Q: A tyrosine on one strand of the target, a bacterial lipoyl-binding domain-containing protein, meets two heavy-chain loops of an antibody Fv.

The target: MAYITMAAMYPTMTSGKVDEFLVDIGDTIKKGMPVAEIVAEGYFTLISEYTGTIKEIYVGEGEYVEVDTPIIEIEEEEGE

The starting Fv: VH: EVQLQESGAELMKPGASVKISCKATGYEGEVNIMEWIKQRPGHSLEWIGEIFVDSGLTYYNEKVKGKVTFTADASSNTAYMQLSSLTSEDSAVYYCARQEPPLYYWGQGTTLTVSS VL: DIELTQSPATLSVTPGDSVSLSCRASQSVSYFLHWYQQKSHESPRLLIKYVSIRLSGIPSRFSGSGSGTDFTLSINSVETEDFGVYFCQQDNQQPLTFGGGTKLDIK

Computed backbone of the complex, before any changes:
């Protein structure tokens, strides 16, 4: 299992808001694909560091989330 | 629902300056950035730059250096674009737009005609 | 600046035909490639964001694919309402840039 967390988009960031998810549970994603739009001091796009299937999404759109909090659970592809 | 209303069409002479406005209504987000795009007849769309309406911070396409100045009035949620030293190359439709992202909300366009 | 090259410049088709519109970037834009439709005397309308994500209300006959430098907008069974100019746009880096457009004409 792998987790996409709220990434620090700039050095002093402590939290961000998930403005919109670009993926749903069951979607197949590849490394580099955008998965969410994040609002902090500007718009940022959260990208996946993993290739696999979205298994769960832990937060809702509009929620503020501290940096490093898990947002999306991914089942990675075997034989990576 | 965000709506962007631009000022009306302008007919200008070479060498003059013009100021185009874009008023946003229905905006409730934390990020207040207005984008500006130029479209000449028979040409593609060209990104001019953006202004952070609340702070006044600006970013310009290098290609418009010295031609364009952005300002904003945060209390009225209105962005302004001033074009100076007008030439026929400035004749175009000018759009304001907002990202959601990407560029999703567009003004109706302001037609600028520069003729002698 | 990232140059986006669209081809062909013009397509003339009969309703019911299927078409593919090409957009090629001069360097990788990853998945930060979006498609717009512009009809005469109207503002651009966002159709597809991030290569393949159709906006709400956009007919399923529109689809997008690609990554990196080569991207395609496909329209299955073109309808008369689809005529207009189609632009690709990247926001992987500033300045934001647009392709030259493909004009879709109905025969």

How are mutations judged?

A: Both structures and outcomes come from computation, not experiment. Each design is compared with the parent sequence, the best so far. Residues are numbered sequentially along each chain, not by an antibody scheme.

Q: Heavy-chain Q99, in CDR-H3, grazes that tyrosine, target Y43. Briefly: Q99R and predicted binding?

A: Little effect, so the parent sequence stays. Arginine also just brushes Y43, and its charge apparently finds no partner.

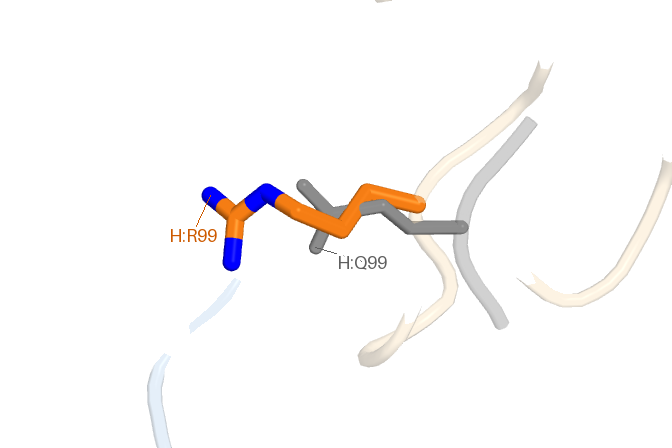
Heavy-chain Q99R, with the old side chain gray and the new one orange; target residues, blue in these close-ups, are too distant to appear here. Throughout, dashed lines are the polar contacts of just the one model drawn; only those that persist from model to model count as bonds in the text.

Q: Heavy-chain P102, in the same loop, has no lasting target contact. Would the Fv bind better or worse after P102V?

A: Much better, by prediction, and this becomes the parent sequence. Valine only grazes target E37, but heavy-chain E100 now packs against target Y43, while heavy-chain V31 gains contact with target E41 and a backbone hydrogen bond to Y43. Removing proline's rigid ring may let the loops settle closer.

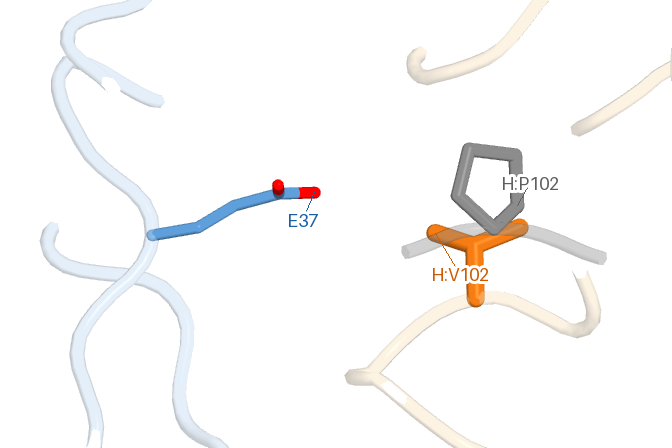
Heavy-chain P102V beside target E37.

Q: Heavy-chain Y104, also in CDR-H3, hydrogen-bonds to target E37. Does Y104Q lose or gain affinity?

A: It gains predicted affinity and is carried forward. Glutamine makes no steady target contact, but heavy-chain E30 picks up packing against target K17 and a backbone hydrogen bond to Y43. Shedding the bulky ring may allow a fit worth more than the lost bond.

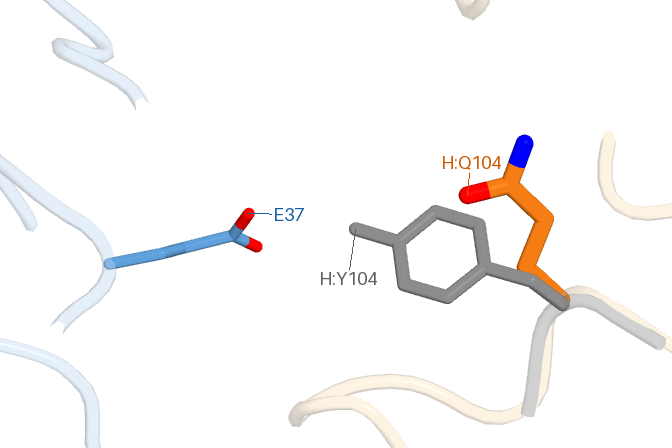
Heavy-chain Y104Q with target E37.

Q: Heavy-chain E100, in CDR-H3, rests against target Y43. What consequence does E100D have?

A: Modelled binding becomes far weaker. Aspartate still meets Y43, but sits near the like charge of target D19. Heavy-chain E30 loses the contacts it just gained, and heavy-chain P101 comes away from target F44. The shorter side chain probably holds its charge in an awkward place.

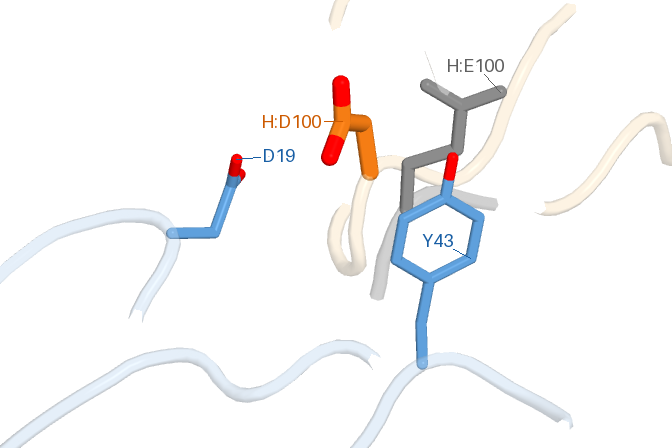
Heavy-chain E100D with target D19 and Y43.

Q: Light-chain V51, in CDR-L2, has no stable contact with the target. How should V51A rank against the parent sequence?

A: About level in predicted binding, so it is not adopted. Alanine makes no contact either, suggesting that little depends on this side chain.

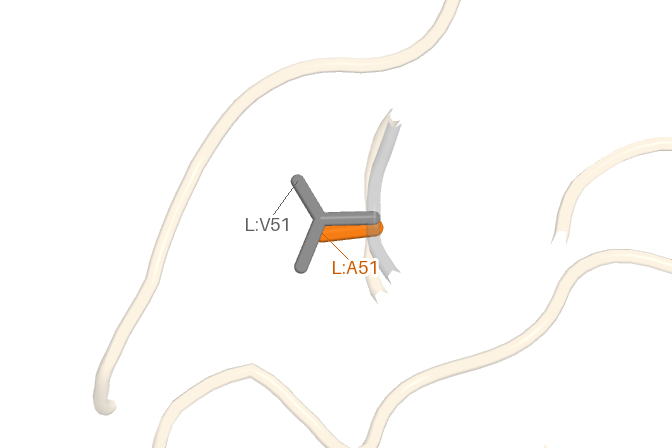
Light-chain V51A, with no target residue near enough to draw.

Q: Back to heavy-chain E100, against target Y43. E100F and binding?

A: It is predicted to impair binding severely. Phenylalanine keeps the Y43 contact, but heavy-chain P101 loses target F44. A rigid ring may displace the neighboring part of the loop.

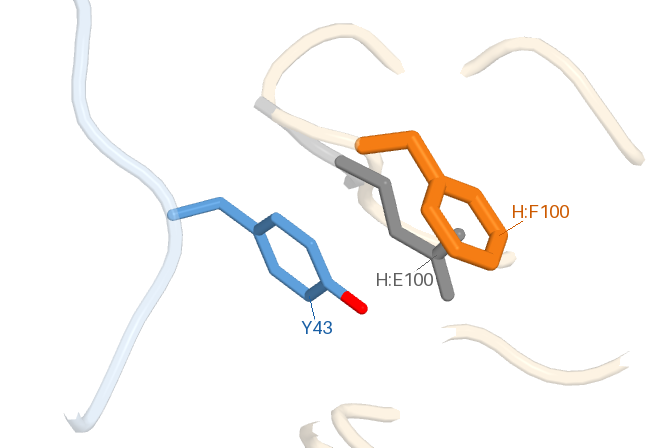
Heavy-chain E100F beside target Y43.

Q: Heavy-chain D54, in CDR-H2, makes no steady target contact. Better or worse after D54N?

A: Worse, according to the prediction. Asparagine also stays clear of the target. Heavy-chain Y27 gains a hydrogen bond to target Y43, but heavy-chain E30 loses its backbone bond to Y43, and its packing and salt bridge with target K17. The effect seems indirect, perhaps through a shift in CDR-H1.

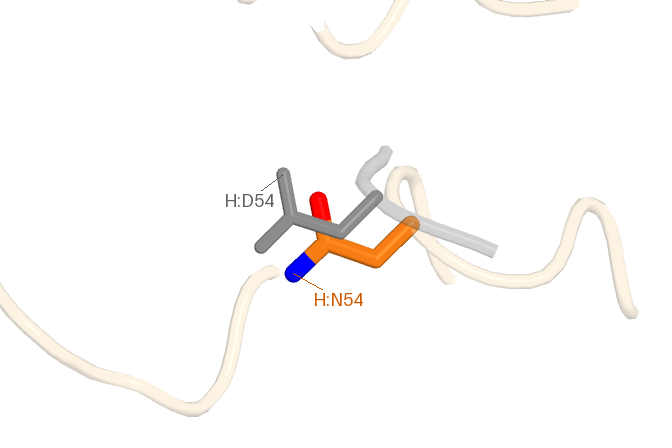
Heavy-chain D54N, with no target residue close enough to show.

Q: Light-chain K49, a framework residue, forms salt bridges with target E20 and E37. Is affinity lost or gained with K49Y?

A: Predicted affinity falls sharply, and the Fv can no longer be placed reliably on the target. There are no new contacts to trust, but a neutral ring cannot supply the positive charge that presumably suits those glutamates.

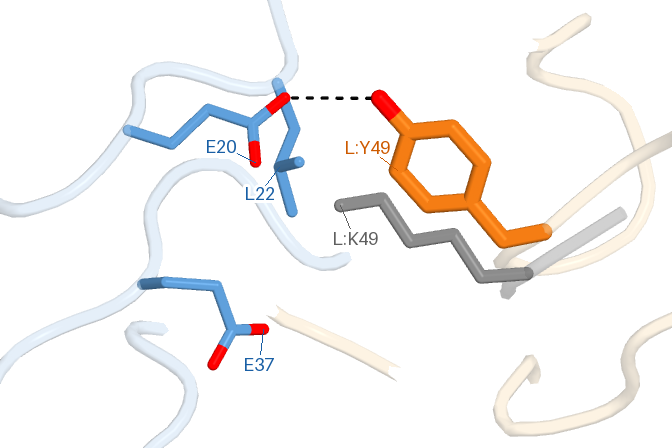
Light-chain K49Y with target E20, L22 and E37.

Q: Light-chain I53, in CDR-L2, packs against target L22. What does I53M do to binding?

A: Computed binding is essentially unchanged, and the parent sequence stands. Methionine packs against L22 too, so one sizeable hydrophobic side chain seems able to replace the other.

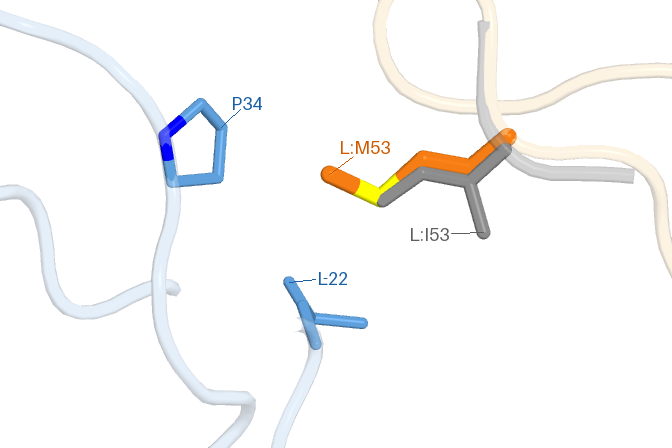
Light-chain I53M with target L22 and P34.

Q: Where does heavy-chain E100I rank, with isoleucine replacing the glutamate on target Y43?

A: Below the parent sequence in predicted binding, though by less than E100D or E100F. Isoleucine retains the Y43 packing, and the contacts offer no explanation for the drop.

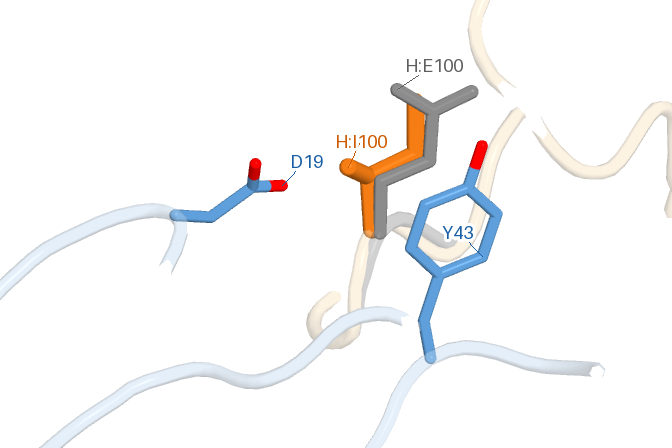
Heavy-chain E100I with target D19 and Y43.

Q: Light-chain Y50, in CDR-L2, lies against target L22, P34, E37 and T45, hydrogen-bonding to the last two. Briefly: Y50M?

A: It greatly impairs modelled binding, leaving the arrangement of the complex uncertain. Methionine has neither the broad ring nor the hydroxyl, and this partly hydrophobic, partly polar patch may need both.

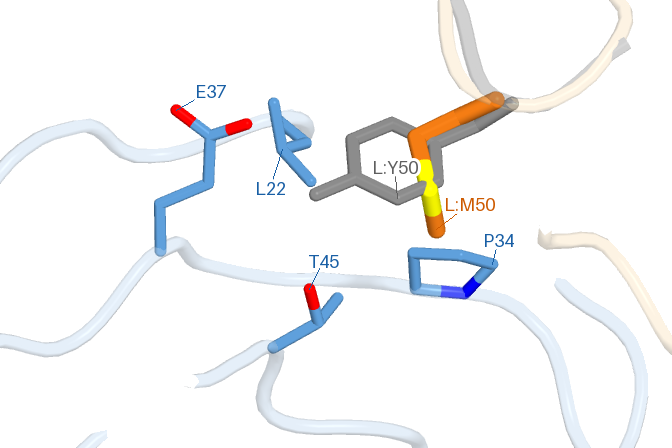
Light-chain Y50M laid onto the parent sequence's pose, with target L22, P34, E37 and T45.

Q: Heavy-chain E30, in CDR-H1, packs and forms a salt bridge with target K17. It also hydrogen-bonds to target Y64 and, through its backbone, to Y43. Would the Fv bind better or worse after E30R?

A: Neither; it is expected to be similar, and the mutation is not kept. Arginine gives up those interactions and merely brushes Y64. The contacts don't explain this tolerance, which cautions against attributing the earlier outcomes to E30 alone.

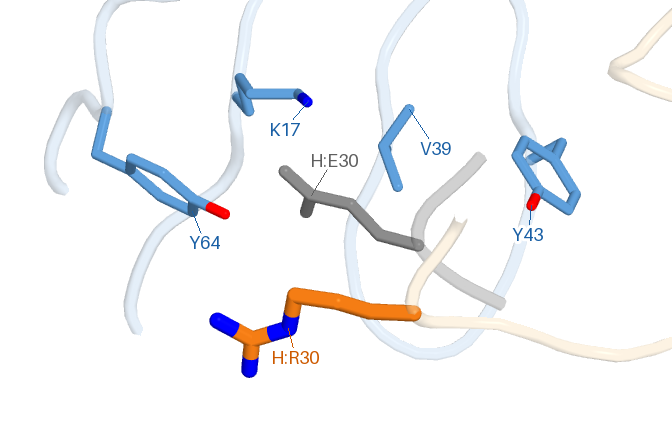
Heavy-chain E30R with target K17, V39, Y43 and Y64.

Q: Light-chain K49 pairs with target E20 and E37. Does K49N lose or gain affinity?

A: It loses a great deal of predicted affinity, and no dependable binding pose emerges. A small polar side chain fares as poorly as the aromatic one, pointing to lysine's charge and reach as the likely requirements.

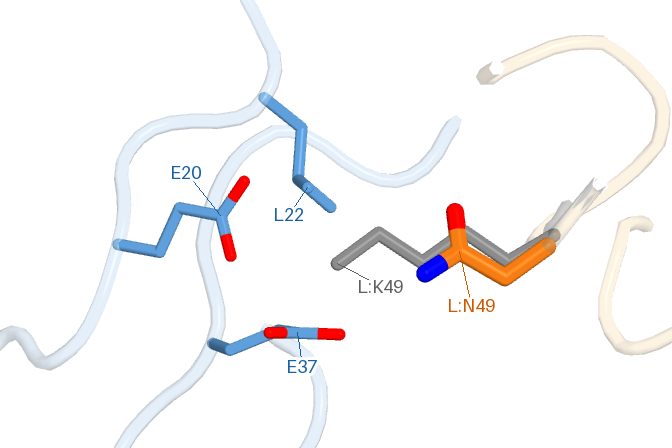
Light-chain K49N superimposed on the parent sequence's pose, with target E20, L22 and E37.

Q: What follows from heavy-chain E100Y, at the position packing against target Y43?

A: Binding becomes much weaker in the prediction, although tyrosine touches Y43 as well. Every replacement keeps that contact yet falls behind, so packing alone is insufficient. Glutamate's combination of length, flexibility and charge may be what fits.

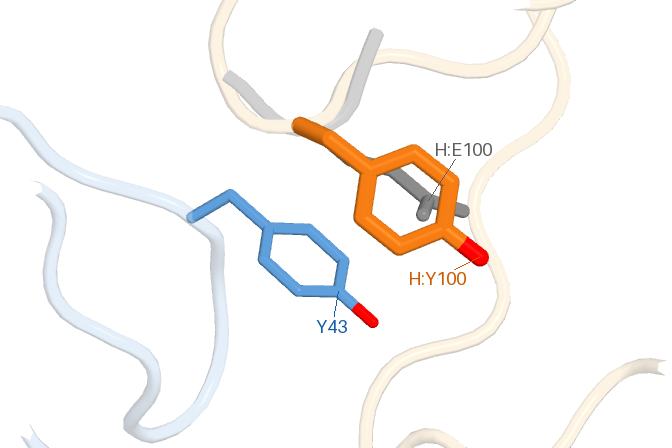
Heavy-chain E100Y beside target Y43.

Q: Light-chain I53 sits against target L22. How should I53V rank?

A: Below the parent sequence in computed binding. Valine hardly reaches L22, and heavy-chain E30 trades its packing on target K17 for target V39. Since methionine is tolerated, the position probably needs more reach than valine offers.

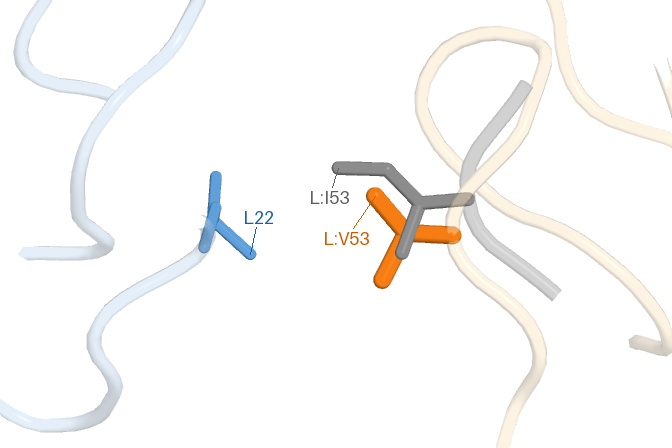
Light-chain I53V beside target L22.

Q: Which design is best overall?

A: Heavy-chain P102V/Y104Q, with a confidently modelled interface and far better predicted binding than the start.

Its sequence: VH: EVQLQESGAELMKPGASVKISCKATGYEGEVNIMEWIKQRPGHSLEWIGEIFVDSGLTYYNEKVKGKVTFTADASSNTAYMQLSSLTSEDSAVYYCARQEPVLQYWGQGTTLTVSS VL: DIELTQSPATLSVTPGDSVSLSCRASQSVSYFLHWYQQKSHESPRLLIKYVSIRLSGIPSRFSGSGSGTDFTLSINSVETEDFGVYFCQQDNQQPLTFGGGTKLDIK

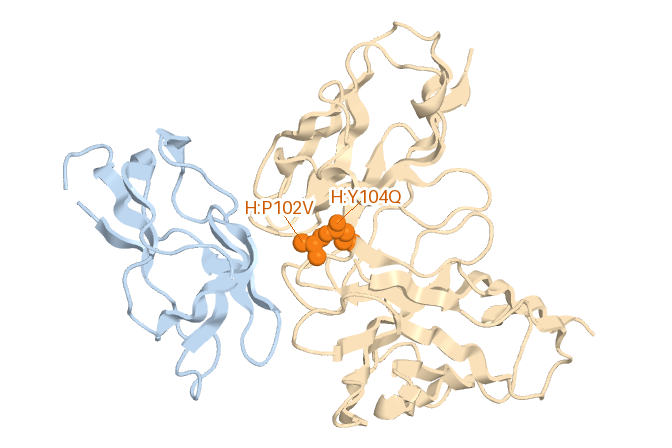
The final complex, target pale blue and Fv pale orange, with the side chains that differ from the start as orange spheres.

Q: What does this target want from a binder?

A: On the light chain, the predictions favor a long, positive side chain at 49, facing target E20 and E37, and a tyrosine at 50 spanning L22, P34, E37 and T45. Position 53 suits a hydrophobic residue long enough to reach L22. Light-chain Y31 covers target G32, M33 and P34, and light-chain F32 covers T45 and I47, though neither is tested by mutation.

On the heavy chain, V31, E100 and P101 gather around target Y43. The predictions favor glutamate at 100, valine over proline at 102 and glutamine over tyrosine at 104, the last two apparently acting through contacts elsewhere. They argue against aromatic, shorter or branched replacements at heavy-chain 100, asparagine at heavy-chain 54, valine at light-chain 53, and giving up light-chain K49 or Y50.